# Mutating a minibinder against a Thalassovita GIY-YIG domain-containing protein

The binder covered one helix and the loop leading into it, near the C-terminus of a GIY-YIG domain-containing protein from Thalassovita. This surface mixed hydrophobic side chains, clustered where loop met helix, with several arginines and a glutamate. All structures and binding outcomes described here were computed, and none was measured.

Target sequence: MKHEDRKAAINAYKDRDPAQGIFAIRCPSEGVIWVGSTKDLDKIKNRIWFTLRMGTTPQKDLQRAWNSQGEDGFEFEELERFDADLIDLAQRRMRKERRDYWLEKFAARPF

Starting binder sequence: NEEKKLEKEKEKIVDRVFKQLKKRYPGGKYKGDKKFWRQLDKLILKEIILLLKKKKKKKKKKKQ

Predicted structure:
């Protein structure tokens, strides 16, 4: 039944809504955490790692730590994955409010 | 363009509903409350459906 679900295939082609949420980037040797939000938890790590490798990350403190410690000195963590049943507009507000929650909780730097 | 205008109207709906719903959760208690976020979702969706119905109705009149 699952494999014959044409509705699921159509939704996937219609660019199925990605999982949204909150993430952290940790540099354990420096004891620093950055927290951000994203519309796509599954893609955000690769996008950030790519910009860090290219040296083009807008967060200069993050880029400097990366240049100093190297890729192996960094960790990516998914902090919160939102309920996929919520509409995007509600999740957009959640990204703002939940990011602020995690920033405060970890005394983190904004991503 | 029409897409940007619609997006701004949607943002106004979110802001209004969020502000109104927050009044029921004084002191920032809404932030960790699952019930709050589900209510926000429901109310926003209701307003968006109404907005889209208005847009569709206007589009049909212009075509005729």
């Amino acid at each position: 039944m699952k494999h014959e679900d044409r509705k699921a295939a159509i939704n996937a082609y219609k660019d199925r809504d990605p999982a949204q949420g909150i993430f952290a980037i940790r540099c354990p040797s420096e004891g620093v955490i950055w927290v951000g939000s994203t519309k796509d938890l599954d893609k955000i790590k690769n996008r950030i790692w790519f910009t860090l490798r290219m040296g083009t990350t807008p967060q200069k403190d993050l880029q400097r730590a990366w240049n100093s410690q190297g890729e192996d000195g960094f960790e990516f963590e998914e902090l919160e994955r939102f309920d996929a049943d919520l509409i995007d507009l509600a999740q957009r507000r959640m990204r703002k409010e939940r990011r602020d929650y995690w920033l405060e909780k970890f005394a983190a730097r904004p991503f | 363009n029409e897409e940007k205008k619609l997006e701004k109207e949607k943002e106004k709906i979110v802001d209004r509903v969020f502000k109104q719903l927050k009044k029921r959760y004084p002191g920032g208690k809404y932030k960790g409350d699952k019930k709050f976020w589900r209510q926000l979702d429901k109310l926003i969706l209701k307003e968006i459906i109404l907005l889209l119905k208005k847009k569709k109705k206007k589009k049909k009149k212009k075509k005729q």

The 64-residue binder met the target with two helices and the loop between them. On helix 1, E7 and E11 formed salt bridges with target R92, and D15 with target R93, while K10, V14 and F18 lay along target L89, R93 and E97. In the loop, Y30 and K31 hydrogen-bonded to target E97 and R98, respectively. Helix 2 contributed W37, L40, D41, I44, L45 and I48. Each mutation was made in the working design, meaning the best binder so far, and compared with it.

## Step 1: F18D

The predicted change in binding for F18D was a decrease. F18, on helix 1, had rested against target R93 and E97, and the aspartate variant could not be placed reliably. Losing the ring and bringing a negative charge near E97 may both have contributed. F18 was retained.

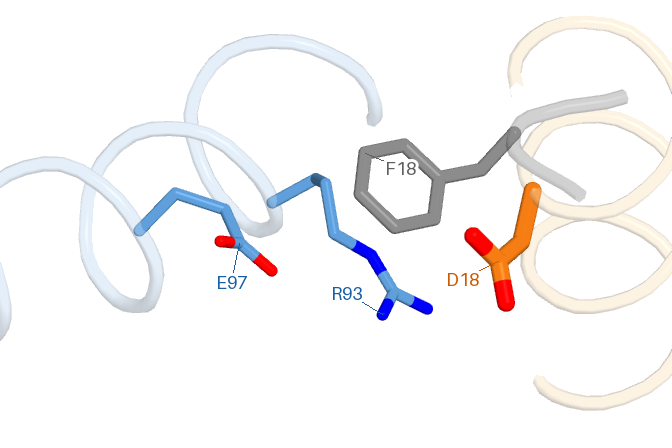
F18D overlaid on the earlier pose, with the old side chain in gray, the new one in orange, and target R93 and E97 in blue. These views use one predicted model apiece and draw its polar contacts as dashes; a bond that most other predictions lack is treated as absent in the text.

## Step 2: F18N

Following F18N, the complex was predicted to be much less stable. The model again settled on no trustworthy arrangement. Since asparagine is neutral, charge repulsion could not explain both failures. More likely, neither small polar residue could replace a broad ring lying against target R93 and E97.

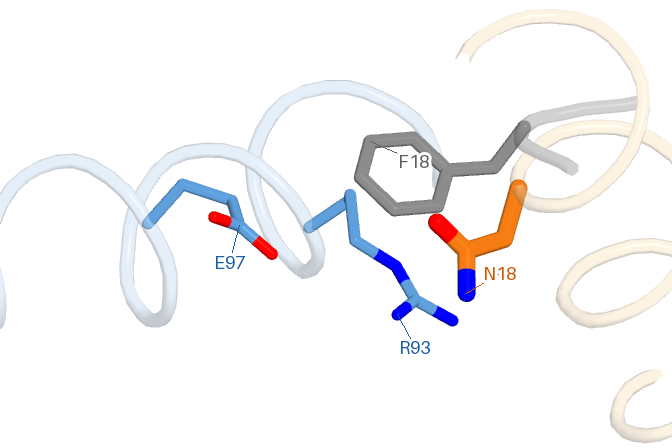
F18N overlaid on the earlier pose, beside target R93 and E97.

## Step 3: L40R

The computed binding verdict on L40R was much worse. L40, on helix 2, had leaned on target R93, whereas the variant's placement was uncertain. A positive charge beside that arginine was a plausible cause, and the leucine stayed.

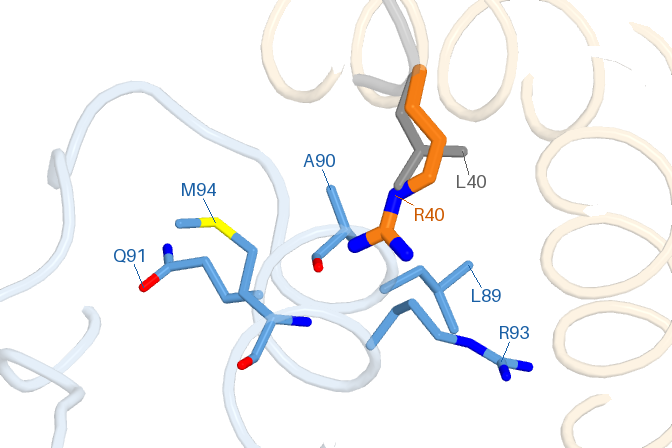
L40R superposed on the earlier pose, among target L89, A90, Q91, R93 and M94.

## Step 4: L45N

I judged L45N about neutral for predicted binding. Leucine and asparagine both contacted target I87 from helix 2, suggesting that this contact did not require a fully hydrophobic side chain. The mutation was not carried forward.

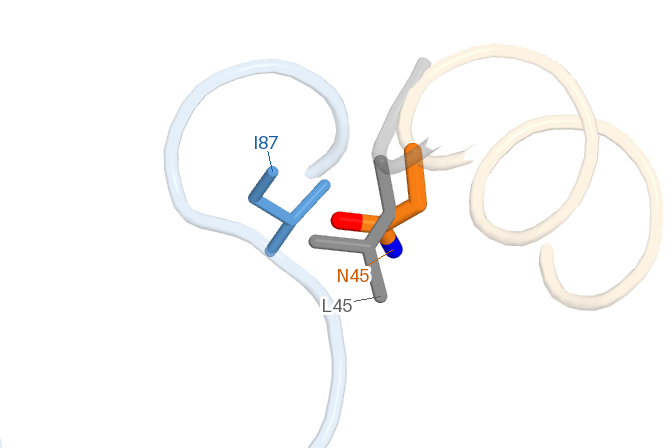
L45N next to target I87.

## Step 5: D41L

For D41L, the predicted change in binding was a large decrease. From helix 2, D41 had nestled against target L86 and I87 and hydrogen-bonded to the I87 backbone. The variant had no dependable bound structure. A leucine side chain cannot form hydrogen bonds, which probably mattered more than its match to the hydrophobic neighbours.

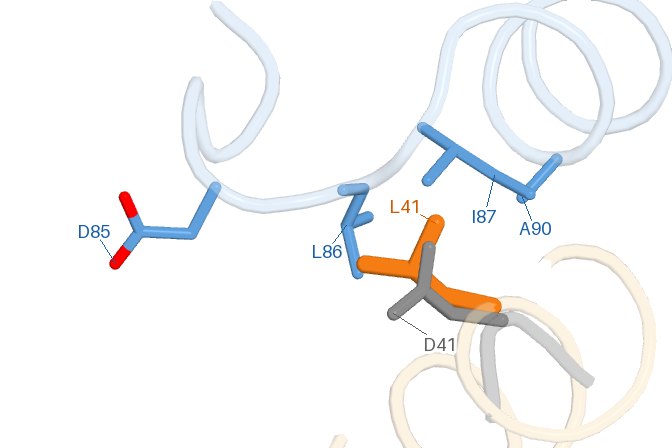
D41L overlaid on the earlier pose, with target D85, L86, I87 and A90.

## Step 6: E11Q

After E11Q, the modelled complex was about as stable as before. The salt bridge from E11 on helix 1 to target R92 gave way to a glancing contact. That charge pair appeared dispensable, perhaps because binder E7 also paired with R92. The working design kept E11.

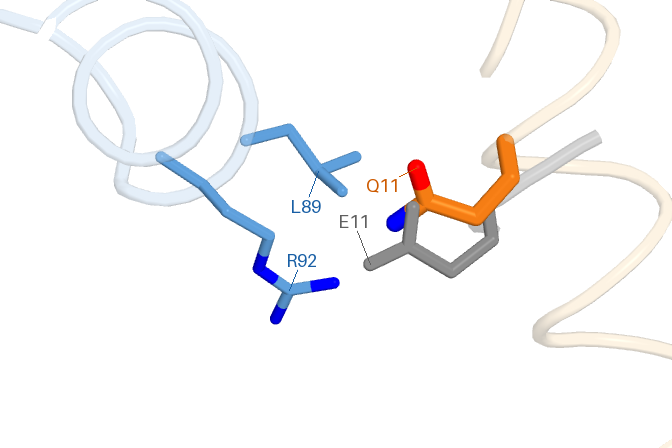
E11Q near target L89 and R92.

## Step 7: L40K

The verdict on L40K was a sharp worsening of predicted binding. Where leucine had sat against target R93, the lysine variant could not be positioned with any certainty. Together with L40R, this suggested that a positive charge was poorly tolerated here, whichever side chain carried it.

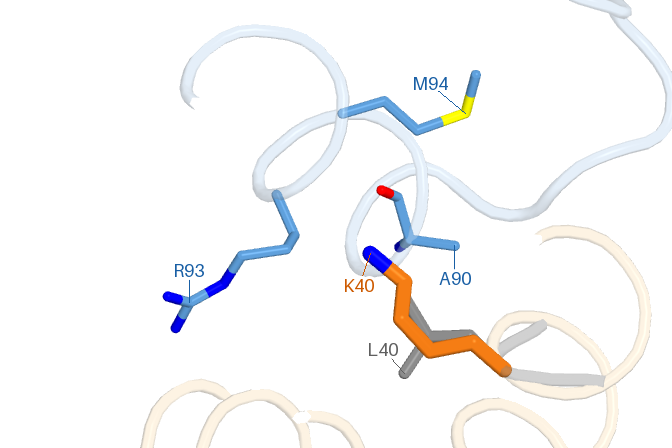
L40K superposed on the earlier pose, beside target A90, R93 and M94.

## Step 8: D41M

I counted D41M as a loss for predicted binding. The variant's pose was too uncertain for its contacts to be read. Methionine is more flexible than leucine, but it too was presumably a poor substitute for aspartate as a hydrogen-bond partner for the target I87 backbone.

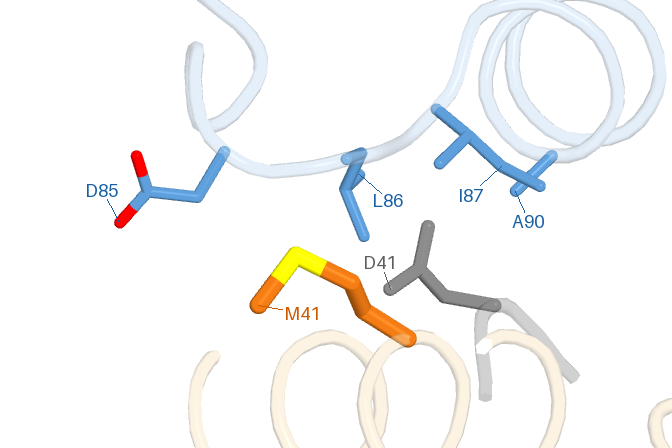
D41M with target D85, L86, I87 and A90.

## Step 9: E11S

The predicted change in binding for E11S was essentially none. Serine gave up the salt bridge to target R92 and made no lasting contact in its place. This strengthened the inference that position 11 contributed little, and the mutation was set aside.

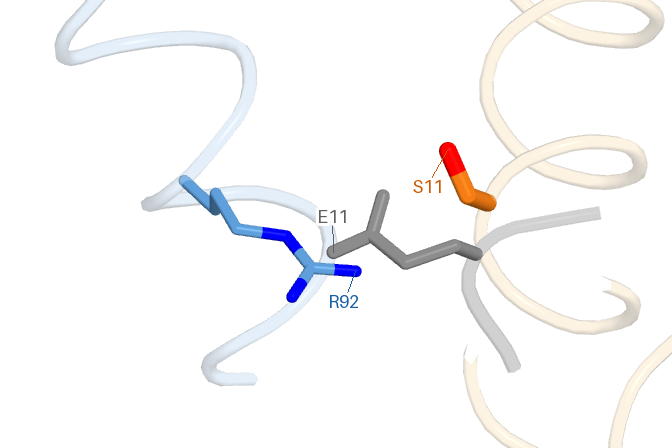
E11S and target R92.

## Step 10: D41Y

With D41Y, the complex was computed to be less stable. No reliable pose emerged. Tyrosine can form hydrogen bonds, but its hydroxyl sits at the end of a bulky ring, probably too far out to reproduce the aspartate's bond to the target I87 backbone. The starting sequence remained the working design.

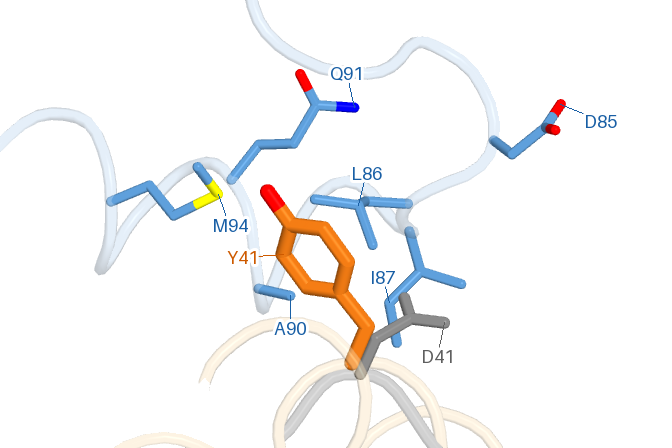
D41Y overlaid on the earlier pose, among target D85, L86, I87, A90, Q91 and M94.

## Step 11: Y30L

The computed binding verdict on Y30L was greatly improved, and this variant became the working design. In the binder's loop, Y30 had hydrogen-bonded to target E97, whereas L30 used its backbone to bond to target R98. Binder W37 also gained contact with R98, while the salt bridge from binder E7 to target R92 was lost.

Because the new hydrogen bond did not involve the leucine side chain, the benefit may have been indirect. Replacing the tyrosine could have let the loop and W37 settle more favorably around R98.

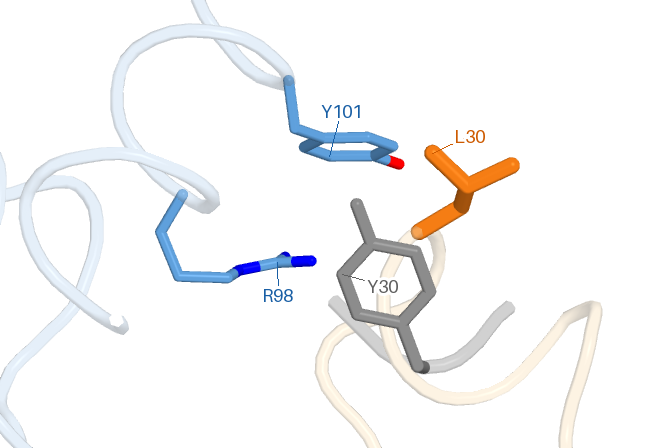
Y30L with the old binder overlaid on the new pose, beside target R98 and Y101.

## Step 12: L40E

I rated L40E a heavy loss for predicted binding. In the new working design, L40 only grazed target A90 and R93. Glutamate sat against A90, binder E7 regained its salt bridge to target R92, and binder W37 reached target R93. However, binder V14 lost contact with R93, and binder I44 with target I87.

Both signs of charge had now failed at position 40. This pointed to a cost of confining any charged group there, beyond simple repulsion from R93.

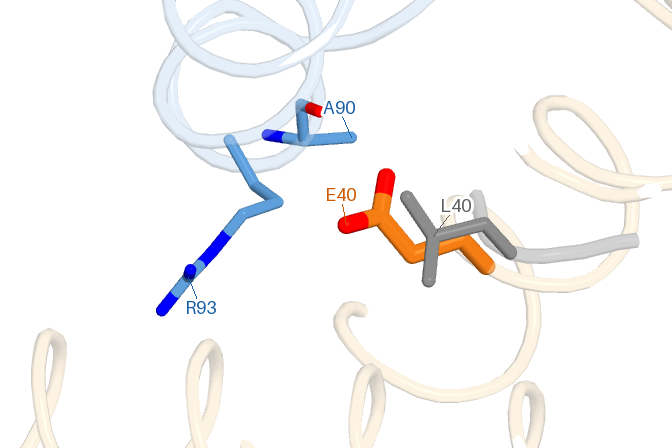
L40E beside target A90 and R93.

## Step 13: K10A

For K10A, the predicted change in binding was a decrease. Alanine preserved this helix 1 position's contact with target L89, and binder W37 and L40 gained contacts with target R93 and A90, respectively. These changes offered no clear reason for the decline. K10 was kept.

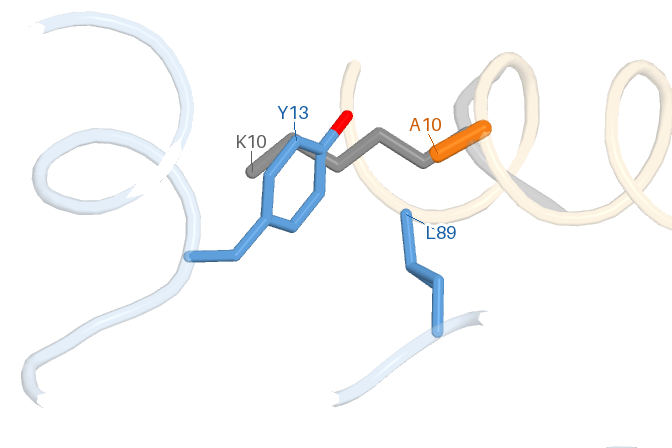
K10A with the old binder superposed on the new pose, near target Y13 and L89.

## Step 14: D41S

Following D41S, the complex was predicted to be more stable, and the mutation joined Y30L in the working design. Serine kept both the contact with target L86 and the hydrogen bond to the target I87 backbone. Elsewhere, the salt bridge between binder E7 and target R92 returned.

Set beside the leucine, methionine and tyrosine results, this suggested that position 41 needed a short polar side chain, with no requirement for charge. The local contacts alone did not show why serine outdid aspartate.

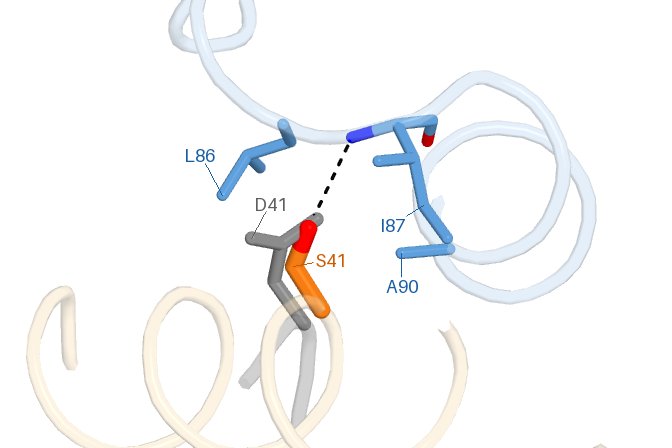
D41S with target L86, I87 and A90.

## Step 15: L40F

The verdict on L40F was that predicted binding held roughly steady. Leucine by now only brushed target A90, while phenylalanine lay against both A90 and R93. The position apparently had room for a larger hydrophobic group, but the fuller contact brought no clear gain, so L40 stayed.

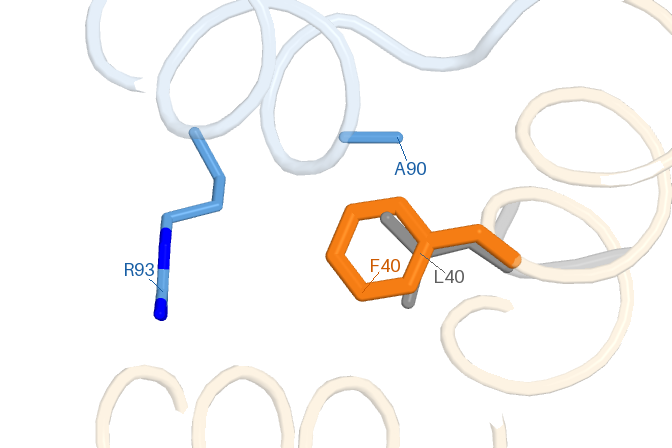
L40F next to target A90 and R93.

## Step 16: W37Y

I marked W37Y as a large loss for predicted binding. On helix 2, W37 had spanned target M94, E97 and R98. Tyrosine contacted target D83 and M94, and the binder shifted position. Binder F18 gained contact with M94, and binder K22 came against E97 and formed a salt bridge with it.

In exchange, the salt bridges from binder E7 to target R92 and from binder R38 to target D83 disappeared, as did the contact of binder S41 with target L86. Tryptophan's larger ring system seemed to hold the pose in a way that tyrosine could not.

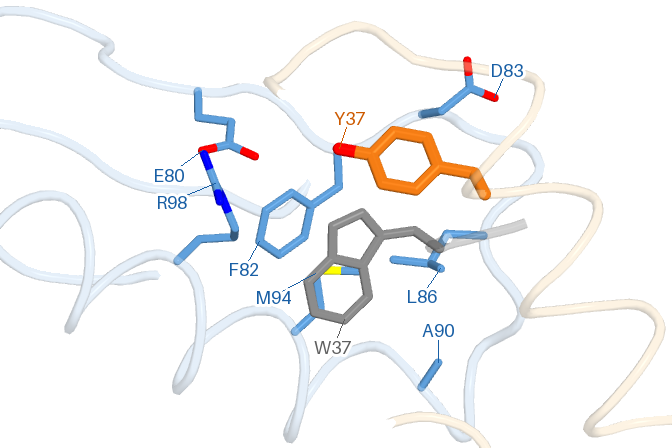
W37Y among target E80, F82, D83, L86, A90, M94 and R98.

## Step 17: K31N

The predicted change in binding for K31N was negligible. In the working design, the loop residue K31 made only marginal contact with target R98 and Y101. Asparagine formed a hydrogen bond to R98, which may have done little more than replace bonds to water. It was not adopted.

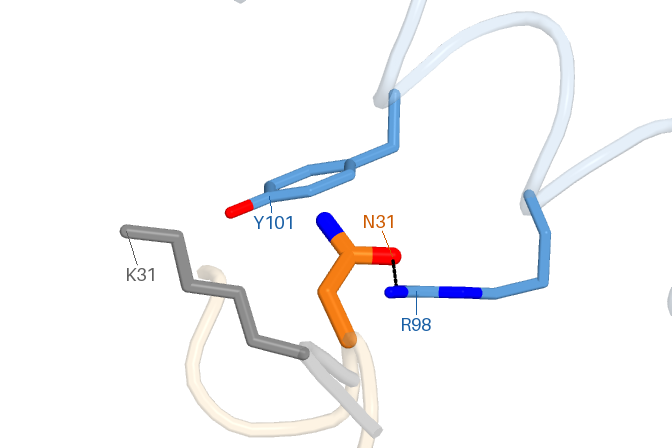
K31N beside target R98 and Y101.

## Step 18: K31S

After K31S, the modelled complex was about equally stable. Serine skimmed target R98 and lacked the lysine's faint contact with target Y101. Lysine, asparagine and serine thus appeared interchangeable here, and K31 remained.

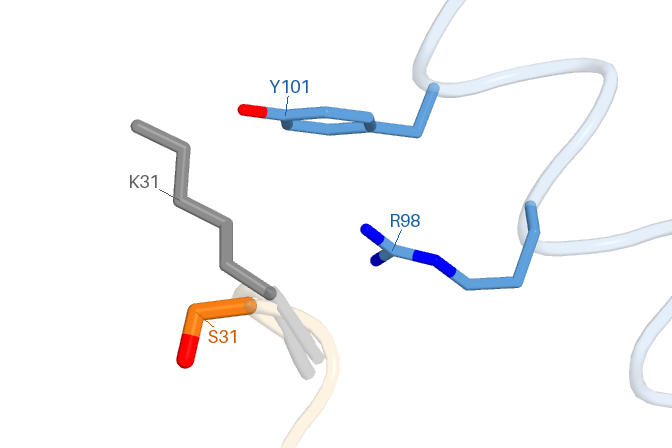
K31S near target R98 and Y101.

## The resulting design: Y30L and D41S

The best design carried Y30L and D41S. It was predicted to bind far better than the starting binder, and its interface was modelled with confidence.

Final binder sequence: NEEKKLEKEKEKIVDRVFKQLKKRYPGGKLKGDKKFWRQLSKLILKEIILLLKKKKKKKKKKKQ

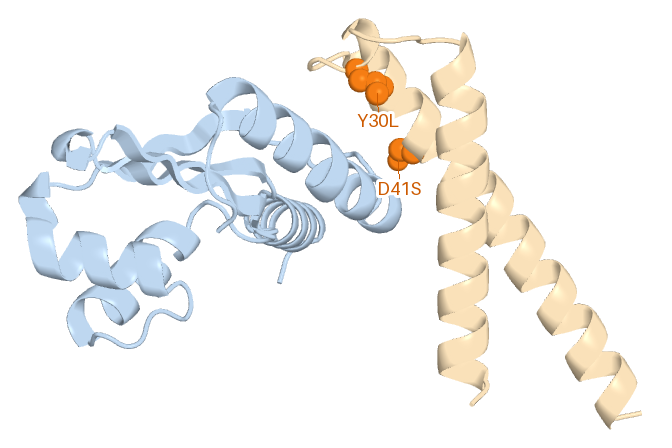
The whole final complex, with the target in pale blue, the binder in pale orange, and the side chains changed by Y30L and D41S as orange spheres.

## What the target wants from a binder

The predictions favored large aromatic side chains along the target helix: binder F18 against target R93 and E97, and binder W37 across target M94, E97 and R98. Arginine and glutamate have hydrocarbon stems on which rings can rest, which may explain this preference on a charged surface. Binder V14, I44 and I48 covered the hydrophobic patch around target L89, and binder E7, D15 and R38 paired with target R92, R93 and D83, though none of these binder positions was mutated.

At binder position 41, the predictions favored a short polar residue able to bond to the target I87 backbone, with serine the best of those tried. They preferred leucine to tyrosine at position 30, where the binder backbone bonded to target R98, and lysine to alanine at position 10. Position 40 did best with a hydrophobic residue, either leucine or phenylalanine. Positions 11, 31 and 45 tolerated the polar replacements tested.

The changes to avoid, by these predictions, were a charge of either sign at position 40, small polar residues at 18, larger hydrophobic or aromatic residues at 41, and tyrosine in place of W37.